Design review: a nanobody against 4-hydroxybenzoyl-CoA thioesterase from Bacillales

The target is 4-hydroxybenzoyl-CoA thioesterase from Bacillales, and the sequence shown may be one domain of it: MVVEYSFRVKWGNTDAAGIVFYPNFYKWMDEATHEYFTAIAFPSSTLFVEQQVGTPLLEANCQFKSPLFFEDQVTVRSVVVELHQKVFKISHTFLRNEKLIAEGFEIRAWTSFKEKPKAYPIPDQVREKMMPKETLNR
The binder is a nanobody, numbered sequentially along the chain shown, and its starting sequence is: QVQLQESGGGLVQPGGSLRLSCAASGFTFSIVLMRWYRQAPGEEREFVAFISAGGGTTNYADSVKGRFTISRDNGKNTLYLQMNSLKPEDTAVYFCVALNPRYLESWGQGTQVTVSS

In silico complex, binder last:
């Protein structure tokens, strides 16, 4: 399932040269992951409040291809590309007007916070939403 | 119109190699996520490999990891699959797949790969 997250670059996202500085890409990847979980019907806030579950970050990576400027309209496309027992990898692609701006990924663990944090298997209903079984071509 | 055309399939002996190509047209290839799938006779379609738009992220099915390499040339609008150390269980029709915006998938016609003694 591919999920899109769109935003417009704000003044506070830019440096003195008028260019978006790199930490914002990591902030936007994090936001895109939460939008992804909302789109698959498992909002991050609901997971935490009701189940004491979160998806802490194990690794993040971003490659920057082109600069962004104030008021640029950006779309981030997110898709789970690896799905393991307790861990998943989510890809993020940053676009402006059909131009690749950046691409990266996050690796996250399905984690219970009921006591000390501990990784658990990702529930089958969540796994199915992330990477549906492709038994037939529609 | 979106068009995906696979080529490079054929008959090869176990342990051999093939390189599949997928020529893309009708869309901006350089911003589109790409996958390879395969389907053996009487079986479900199986994920093989994934590559990000810029090529910075790749992922593989466990059954092919270390043997297959997905790549792309955005200047030529072409996706590749290098298949090394081929086994009889790799025998299948291989499909090139474009992940379009708004969750639409575009599929090629497929190319047959046969690994046999």
């Amino acid at each position: 399932m591919v999920v899109e997250y769109s935003f417009r670059v704000k003044w506070g996202n830019t440096d003195a040269a008028g260019i978006v500085f790199y930490p914002n890409f990591y902030k936007w990847m994090d936001e895109a992951t939460h939008e992804y979980f909302t789109a698959i019907a498992f909002p991050s806030s609901t997971l935490f409040v009701e189940q004491q579950v979160g998806t802490p970050l194990l690794e993040a990576n971003c490659q920057f291809k082109s600069p962004l400027f104030f008021e640029d309209q950006v779309t981030v496309r997110s898709v789970v590309v690896e799905l393991h027992q307790k861990v998943f990898k989510i890809s993020h692609t940053f676009l402006r007007n059909e131009k690749l701006i950046a691409e990266g990924f996050e690796i996250r663990a399905w984690t219970s916070f009921k006591e000390k944090p501990k990784a658990y298997p990702i529930p089958d209903q969540v796994r199915e939403k992330m990477m549906p079984k492709e038994t037939l071509n529609r | 119109q979106v068009q995906l055309q696979e080529s490079g399939g054929g008959l090869v002996q176990p342990g051999g190699s093939l390189r599949l190509s997928c020529a893309a047209s009708g869309f901006t290839f350089s911003i589109v996520l790409m996958r390879w799938y395969r389907q053996a006779p009487g079986e479900e379609r199986e994920f093989v490999a994934f590559i990000s738009a810029g090529g910075g992220t790749t992922n593989y099915a466990d059954s092919v990891k270390g043997r297959f390499t997905i790549s792309r040339d955005n200047g030529k609008n072409t996706l590749y699959l290098q298949m090394n150390s081929l086994k009889p269980e790799d025998t299948a029709v291989y499909f090139c797949v474009a992940l379009n915006p708004r969750y639409l998938e575009s599929w090629g016609q497929g190319t047959q790969v046969t690994v046999s003694s």
Every structure and every binding outcome described here is a computed estimate, and only experiments could confirm it.

Trial 1 makes two mutations to the starting design, F50Y in CDR2 and L99M in CDR3. F50 packs against the target's V81, a strand residue, while L99 has no lasting contact with the target. The double mutant is less likely to bind, by the model, so the starting design remains the current lead. The model does not settle on a trustworthy placement for this variant, so there are no new contacts to read. Both changes are modest in size, and nothing here shows which of them does the harm.

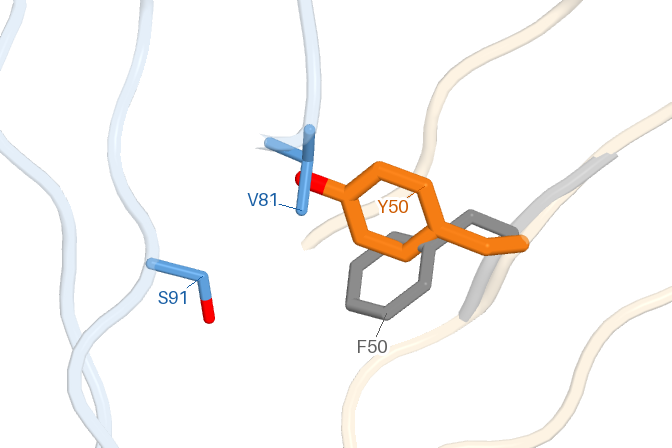
Close-up of F50Y, laid onto the earlier design's pose, with the old side chain in gray, the new one in orange, and the target's V81 and S91 in blue. Here and below, any dashes link polar atoms that lie close in one sampled model; the text goes by what most predictions agree on, which may be fewer bonds.

Trial 2 makes three mutations in CDR2: F50Y again, now with G55V and G56S. In the current lead, F50 packs on the target's V81, and G55 and G56 each form a hydrogen bond from their backbone to the target's E103. The triple mutant is far more likely to bind, by the model, and becomes the current lead. Y50 keeps its packing on V81 and adds contact and a hydrogen bond with E82. V55 keeps its backbone bond to E103, and S56 adds a side-chain hydrogen bond to E103 as well as packing on Q63. Elsewhere, the binder's L33 now packs on V81, Q39 on L136, and R45 forms a salt bridge with E134. The new polar groups beside acidic target residues probably help, but the three mutations arrive together and none can be credited alone.

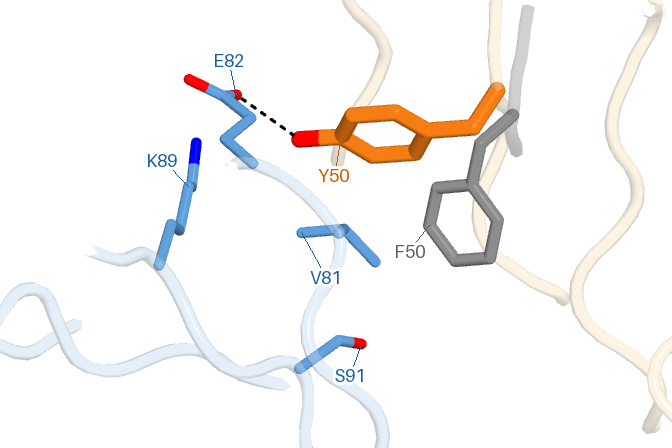
Close-up of F50Y, with the target's V81, E82, K89 and S91.

Trial 3 makes L99M alone. In the current lead, L99 in CDR3 now packs on the target's V79. The mutant is far less likely to bind, by the model, and the current lead stands. No reliable placement emerges for it. Leucine and methionine are both hydrophobic and similar in size, so simple chemistry does not account for so large a drop.

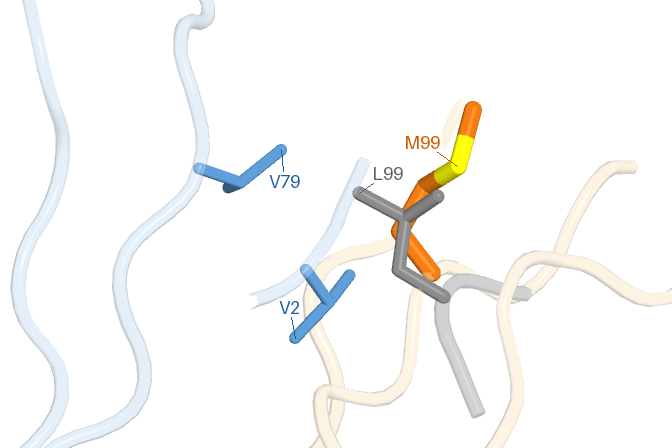
Close-up of L99M, laid onto the earlier design's pose, with the target's V2 and V79.

Trial 4 pairs G54R in CDR2 with L99Y in CDR3. G54 makes a backbone hydrogen bond to the target's E103, and L99 packs on V79. By the model, this pair is far less likely to bind, and the current lead is unchanged. The predicted complex is too uncertain to show what either new residue touches. Both side chains are much larger than the ones they replace, and crowding is a plausible reason, though the pair cannot be separated here.

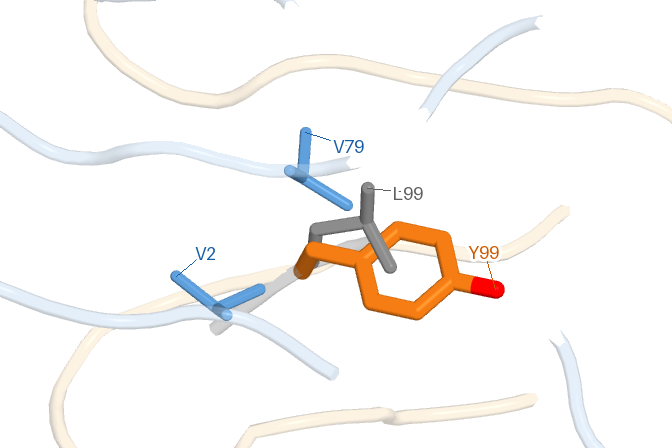
Close-up of L99Y, laid onto the earlier design's pose, with the target's V2 and V79.

Trial 5 makes Y50D. In the current lead, Y50 packs on the target's V81 and E82 and hydrogen-bonds to E82. With aspartate there, the design is far less likely to bind, by the model, and is not carried forward. D50 keeps only the packing on V81. The binder's L33 loses its own contact with V81, and N59 exchanges its hydrogen bond to E82 for one to K89, while E44 gains packing on K133. The likely reason is charge: aspartate brings a negative group close to the negative E82, and gives up tyrosine's aromatic ring.

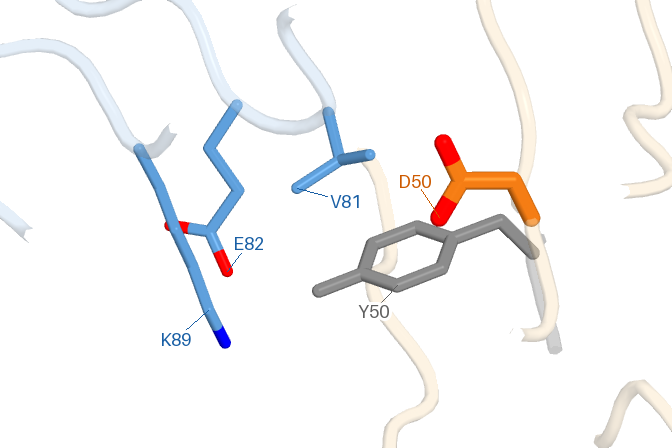
Close-up of Y50D, with the target's V81, E82 and K89.

Trial 6 makes I31R in CDR1. I31 packs on the target's L95, E98 and L100, a mixed patch with a clear greasy component. The arginine version is far less likely to bind, by the model, so the current lead holds. Its position on the target is not predicted with confidence. A plausible reading is that a charged side chain replaces a hydrophobic one beside L95 and L100, and that the nearby E98 does not make up for it.

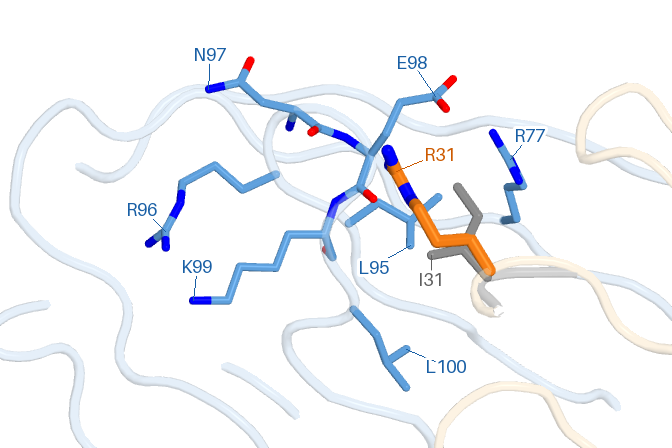
Close-up of I31R, laid onto the earlier design's pose, with the target's R77, L95, R96, N97, E98, K99 and L100.

Trial 7 makes N100D in CDR3. N100 has no lasting contact with the target. This mutant is more likely to bind, by the model, and becomes the current lead. D100 makes only marginal contact with the target's V2, and the salt bridge between the binder's R45 and the target's E134 is no longer seen. These contacts do not explain the gain, which is best taken as an observation without a cause.

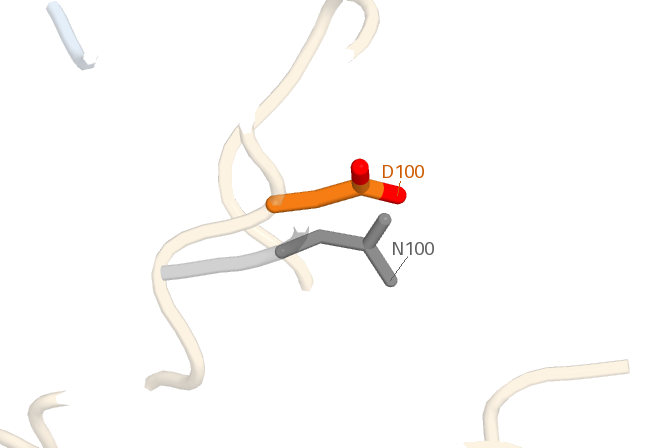
Close-up of N100D, where no target residue is close enough to be drawn.

Trial 8 combines A53F in CDR2 with E105L in CDR3. A53 makes a backbone hydrogen bond to the target's E103, and E105 has no lasting contact in the current lead. The pair is far less likely to bind, by the model, and is dropped. No dependable interface is predicted. Phenylalanine is far bulkier than alanine, which may crowd the stretch that meets E103, but E105L changes at the same time and could share the blame.

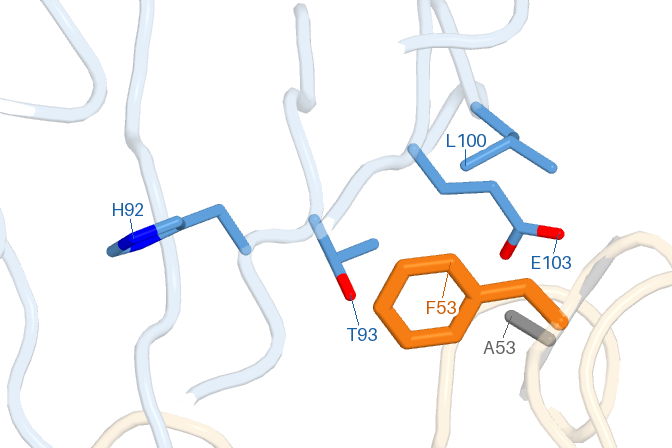
Close-up of A53F, laid onto the earlier design's pose, with the target's H92, T93, L100 and E103.

Trial 9 makes S52N in CDR2. S52 hydrogen-bonds through its side chain to the target's E103. Asparagine is also polar and uncharged, yet the mutant is far less likely to bind, by the model, and the current lead stays. The model gives no firm placement from which to read N52's contacts. Since polarity is kept, the larger size of asparagine is the more likely problem.

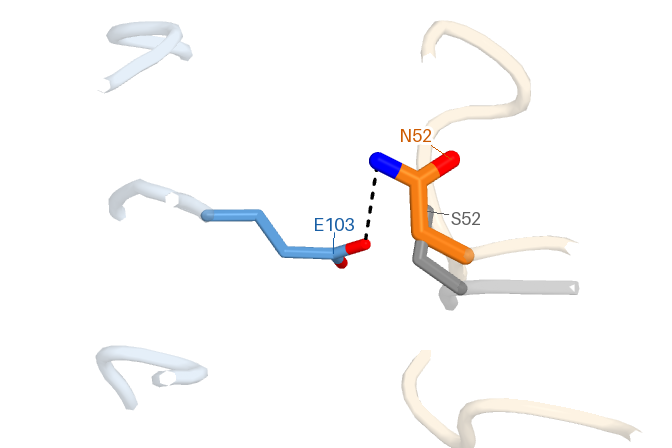
Close-up of S52N, with the target's E103.

Trial 10 returns to L99M, now with D100 beside it. In the current lead, L99 packs on the target's V2 and V79. This time the mutant is about as likely to bind as its parent, by the model, and the current lead is kept. M99 still packs on V2 but loses V79. Two hydrophobic side chains of similar size being interchangeable is unsurprising; the contacts do not show why the same mutation is so costly in trial 3.

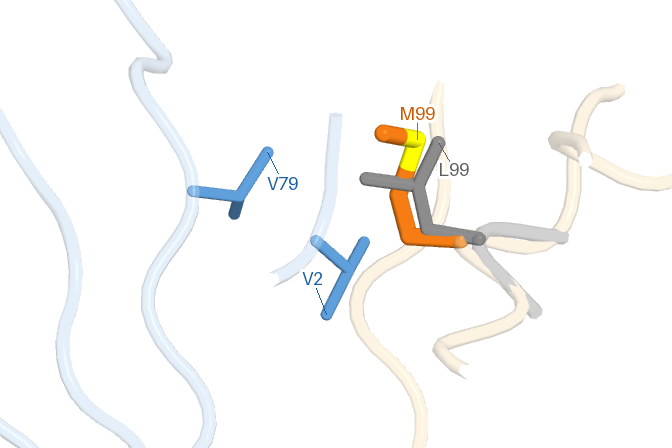
Close-up of L99M, with the target's V2 and V79.

Trial 11 makes N59R in CDR2. N59 packs on the target's E82 and hydrogen-bonds to it. The arginine mutant is far less likely to bind, by the model, and is not adopted. Yet R59 still packs on E82 and forms a salt bridge with it, which looks favorable on paper. The contacts therefore do not explain the loss, and the lesson is that a matching charge is no guarantee.

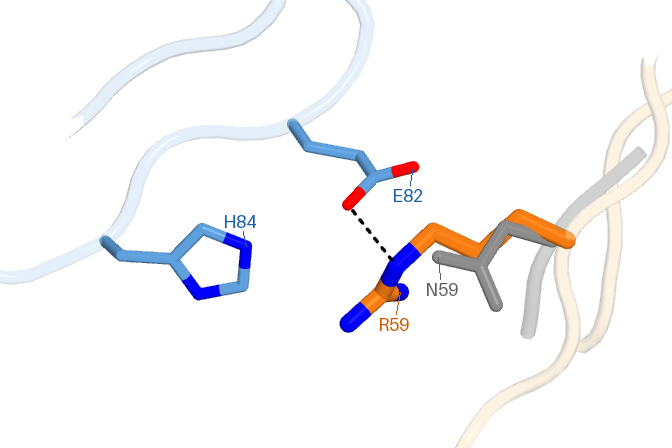
Close-up of N59R, with the target's E82 and H84.

Trial 12 makes G54R by itself. As before, G54 offers the target's E103 a backbone hydrogen bond and has no side chain. Alone, too, this mutation leaves the design far less likely to bind, by the model, and the current lead is retained. The prediction again lacks a settled complex. Arginine's charge should suit E103, so its bulk is the likelier fault.

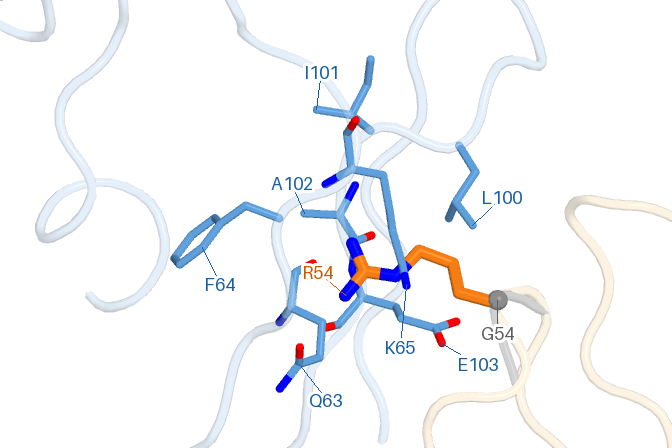
Close-up of G54R, laid onto the earlier design's pose, with the target's Q63, F64, K65, L100, I101, A102 and E103.

Trial 13 pairs A53D with S56H, both in CDR2. A53 makes its backbone hydrogen bond to the target's E103; S56 bonds to E103 through both backbone and side chain, and packs on Q63. The double mutant is far less likely to bind, by the model, so nothing changes in the current lead. Where it would sit on the target is left unclear. Both new side chains are larger than the old ones, which may crowd this close-fitting stretch, but the two effects cannot be told apart.

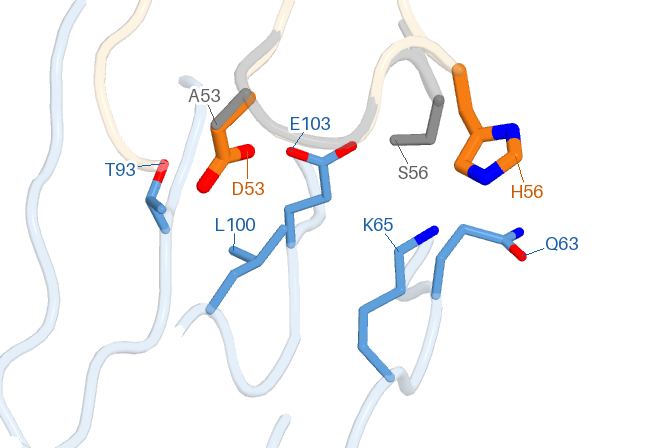
Close-up of S56H and A53D, laid onto the earlier design's pose, with the target's Q63, K65, T93, L100 and E103.

Trial 14 makes two mutations in CDR3, L99D and E105N. L99 packs on the target's V2 and V79, and E105 has no lasting contact. The pair is more likely to bind, by the model, and becomes the current lead. D99 keeps packing on V2 but not V79. N105 gains more: it packs on P132, its side chain hydrogen-bonds to the backbone of K133, and its own backbone hydrogen-bonds to T135. The new contacts at 105 are a reasonable explanation, though L99D is not isolated from them.

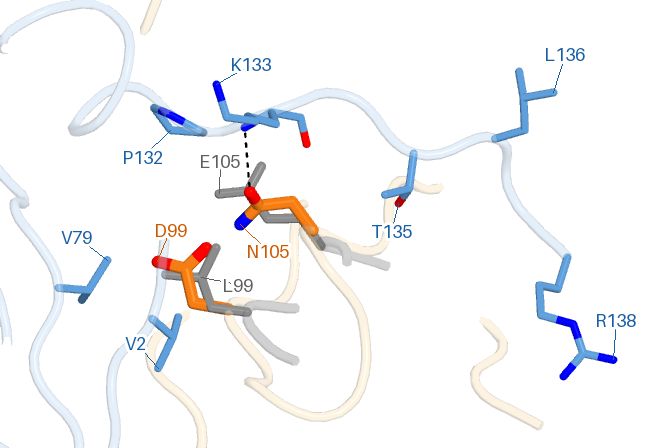
Close-up of L99D and E105N, with the target's V2, V79, P132, K133, T135, L136 and R138.

Trial 15 makes Y50F and S52G in CDR2 and D99T in CDR3. Y50 packs on the target's V81 and E82 and hydrogen-bonds to E82 and K89; S52 hydrogen-bonds to E103; D99 packs on V2. The triple mutant is far less likely to bind, by the model, and the current lead survives. Its contacts cannot be read with any certainty. Y50F and S52G both remove hydroxyl groups that take part in hydrogen bonds, a probable cause, but the share of each mutation is unknown.

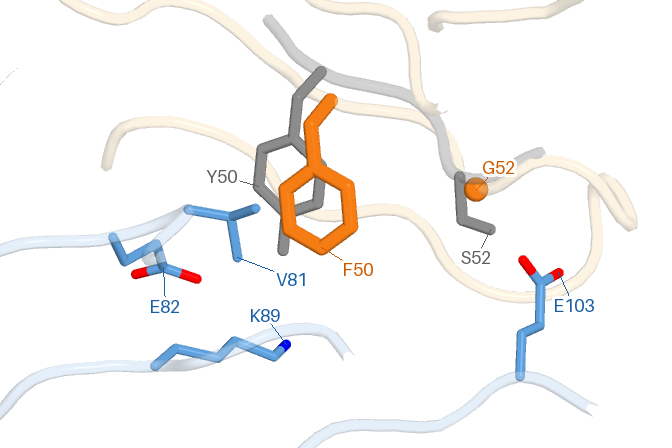
Close-up of Y50F and S52G, with the target's V81, E82, K89 and E103.

Trial 16 makes R35V in CDR1 with D99F and D100M in CDR3. R35 packs on the target's V81, and its side chain hydrogen-bonds to the backbone of V80. D99 packs on V2, and D100 grazes it. All three together make the design far less likely to bind, by the model, and the current lead stays in place. No convincing complex is predicted. Valine cannot replace arginine's side-chain hydrogen bond, which may matter, but the two CDR3 changes are just as much under suspicion.

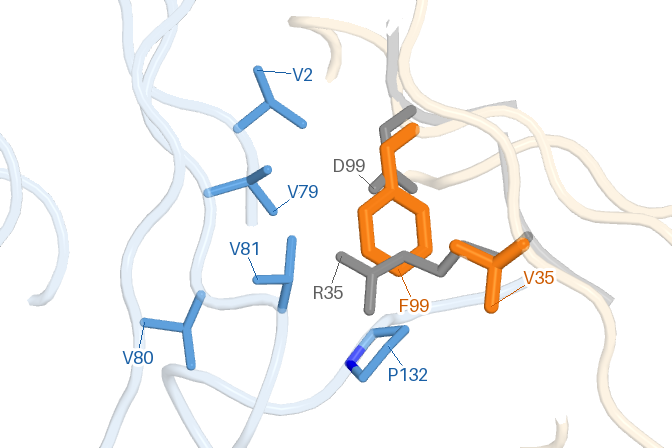
Close-up of D99F and R35V, with the target's V2, V79, V80, V81 and P132.

Trial 17 makes A53H alone. A53 still makes its backbone hydrogen bond to the target's E103. The histidine mutant is far less likely to bind, by the model, and is rejected. It too lacks a reliable placement. Histidine is much larger than alanine, so crowding is again the simplest inference, here without a second mutation to confuse matters.

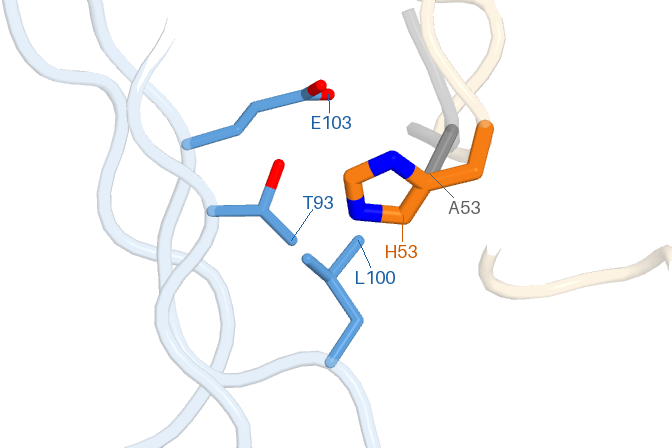
Close-up of A53H, with the target's T93, L100 and E103.

The best design overall is the one from trial 14, which carries F50Y, G55V, G56S, L99D, N100D and E105N, and is far more likely to bind than the starting design, by the model: QVQLQESGGGLVQPGGSLRLSCAASGFTFSIVLMRWYRQAPGEEREFVAYISAGVSTTNYADSVKGRFTISRDNGKNTLYLQMNSLKPEDTAVYFCVADDPRYLNSWGQGTQVTVSS

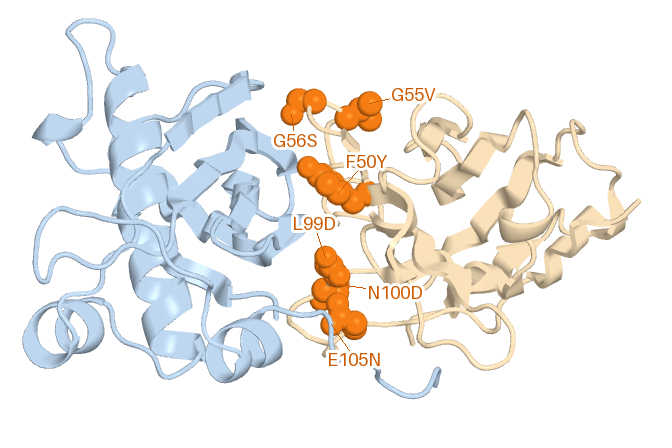
The whole final complex, with the target in pale blue, the binder in pale orange, and the side chains that differ from the start as orange spheres.

What this target seems to want, as far as the predictions go, is a compact CDR2 laid along E103. Residues 53 to 56 all make backbone hydrogen bonds to it, and S52 and S56 add side-chain ones. The predictions favor keeping alanine at 53 and glycine at 54: histidine at 53 and arginine at 54 each fail alone, and phenylalanine and aspartate at 53 fail in company. Serine is favored at 52, where asparagine fails alone. V55 and S56 belong to a successful trio, so their separate worth is unknown.

Beside that stretch, position 50 favors tyrosine, which combines an aromatic ring with hydrogen bonds to E82 and K89. Aspartate fails there, and phenylalanine is seen only in mixed trials. N59 also serves E82, and arginine is a poor substitute despite its salt bridge. In CDR1, position 31 favors a hydrophobic side chain against L95, and R35 is worth keeping for its bond to the backbone of V80, though its loss is never seen alone.

In CDR3, the predictions favor aspartate at 100, for reasons the contacts do not reveal, and the pair of aspartate at 99 and asparagine at 105, the latter reaching P132, K133 and T135. The target's E82, E98, E103 and E134 make this an acidic site, and R45 meets E134 in the final design. Even so, adding positive charge is not a safe shortcut: arginine at 31, 54 or 59 is predicted to weaken binding. What the predictions favor is small or neutral polar residues that fit closely, with large side chains kept away from 53 and 54.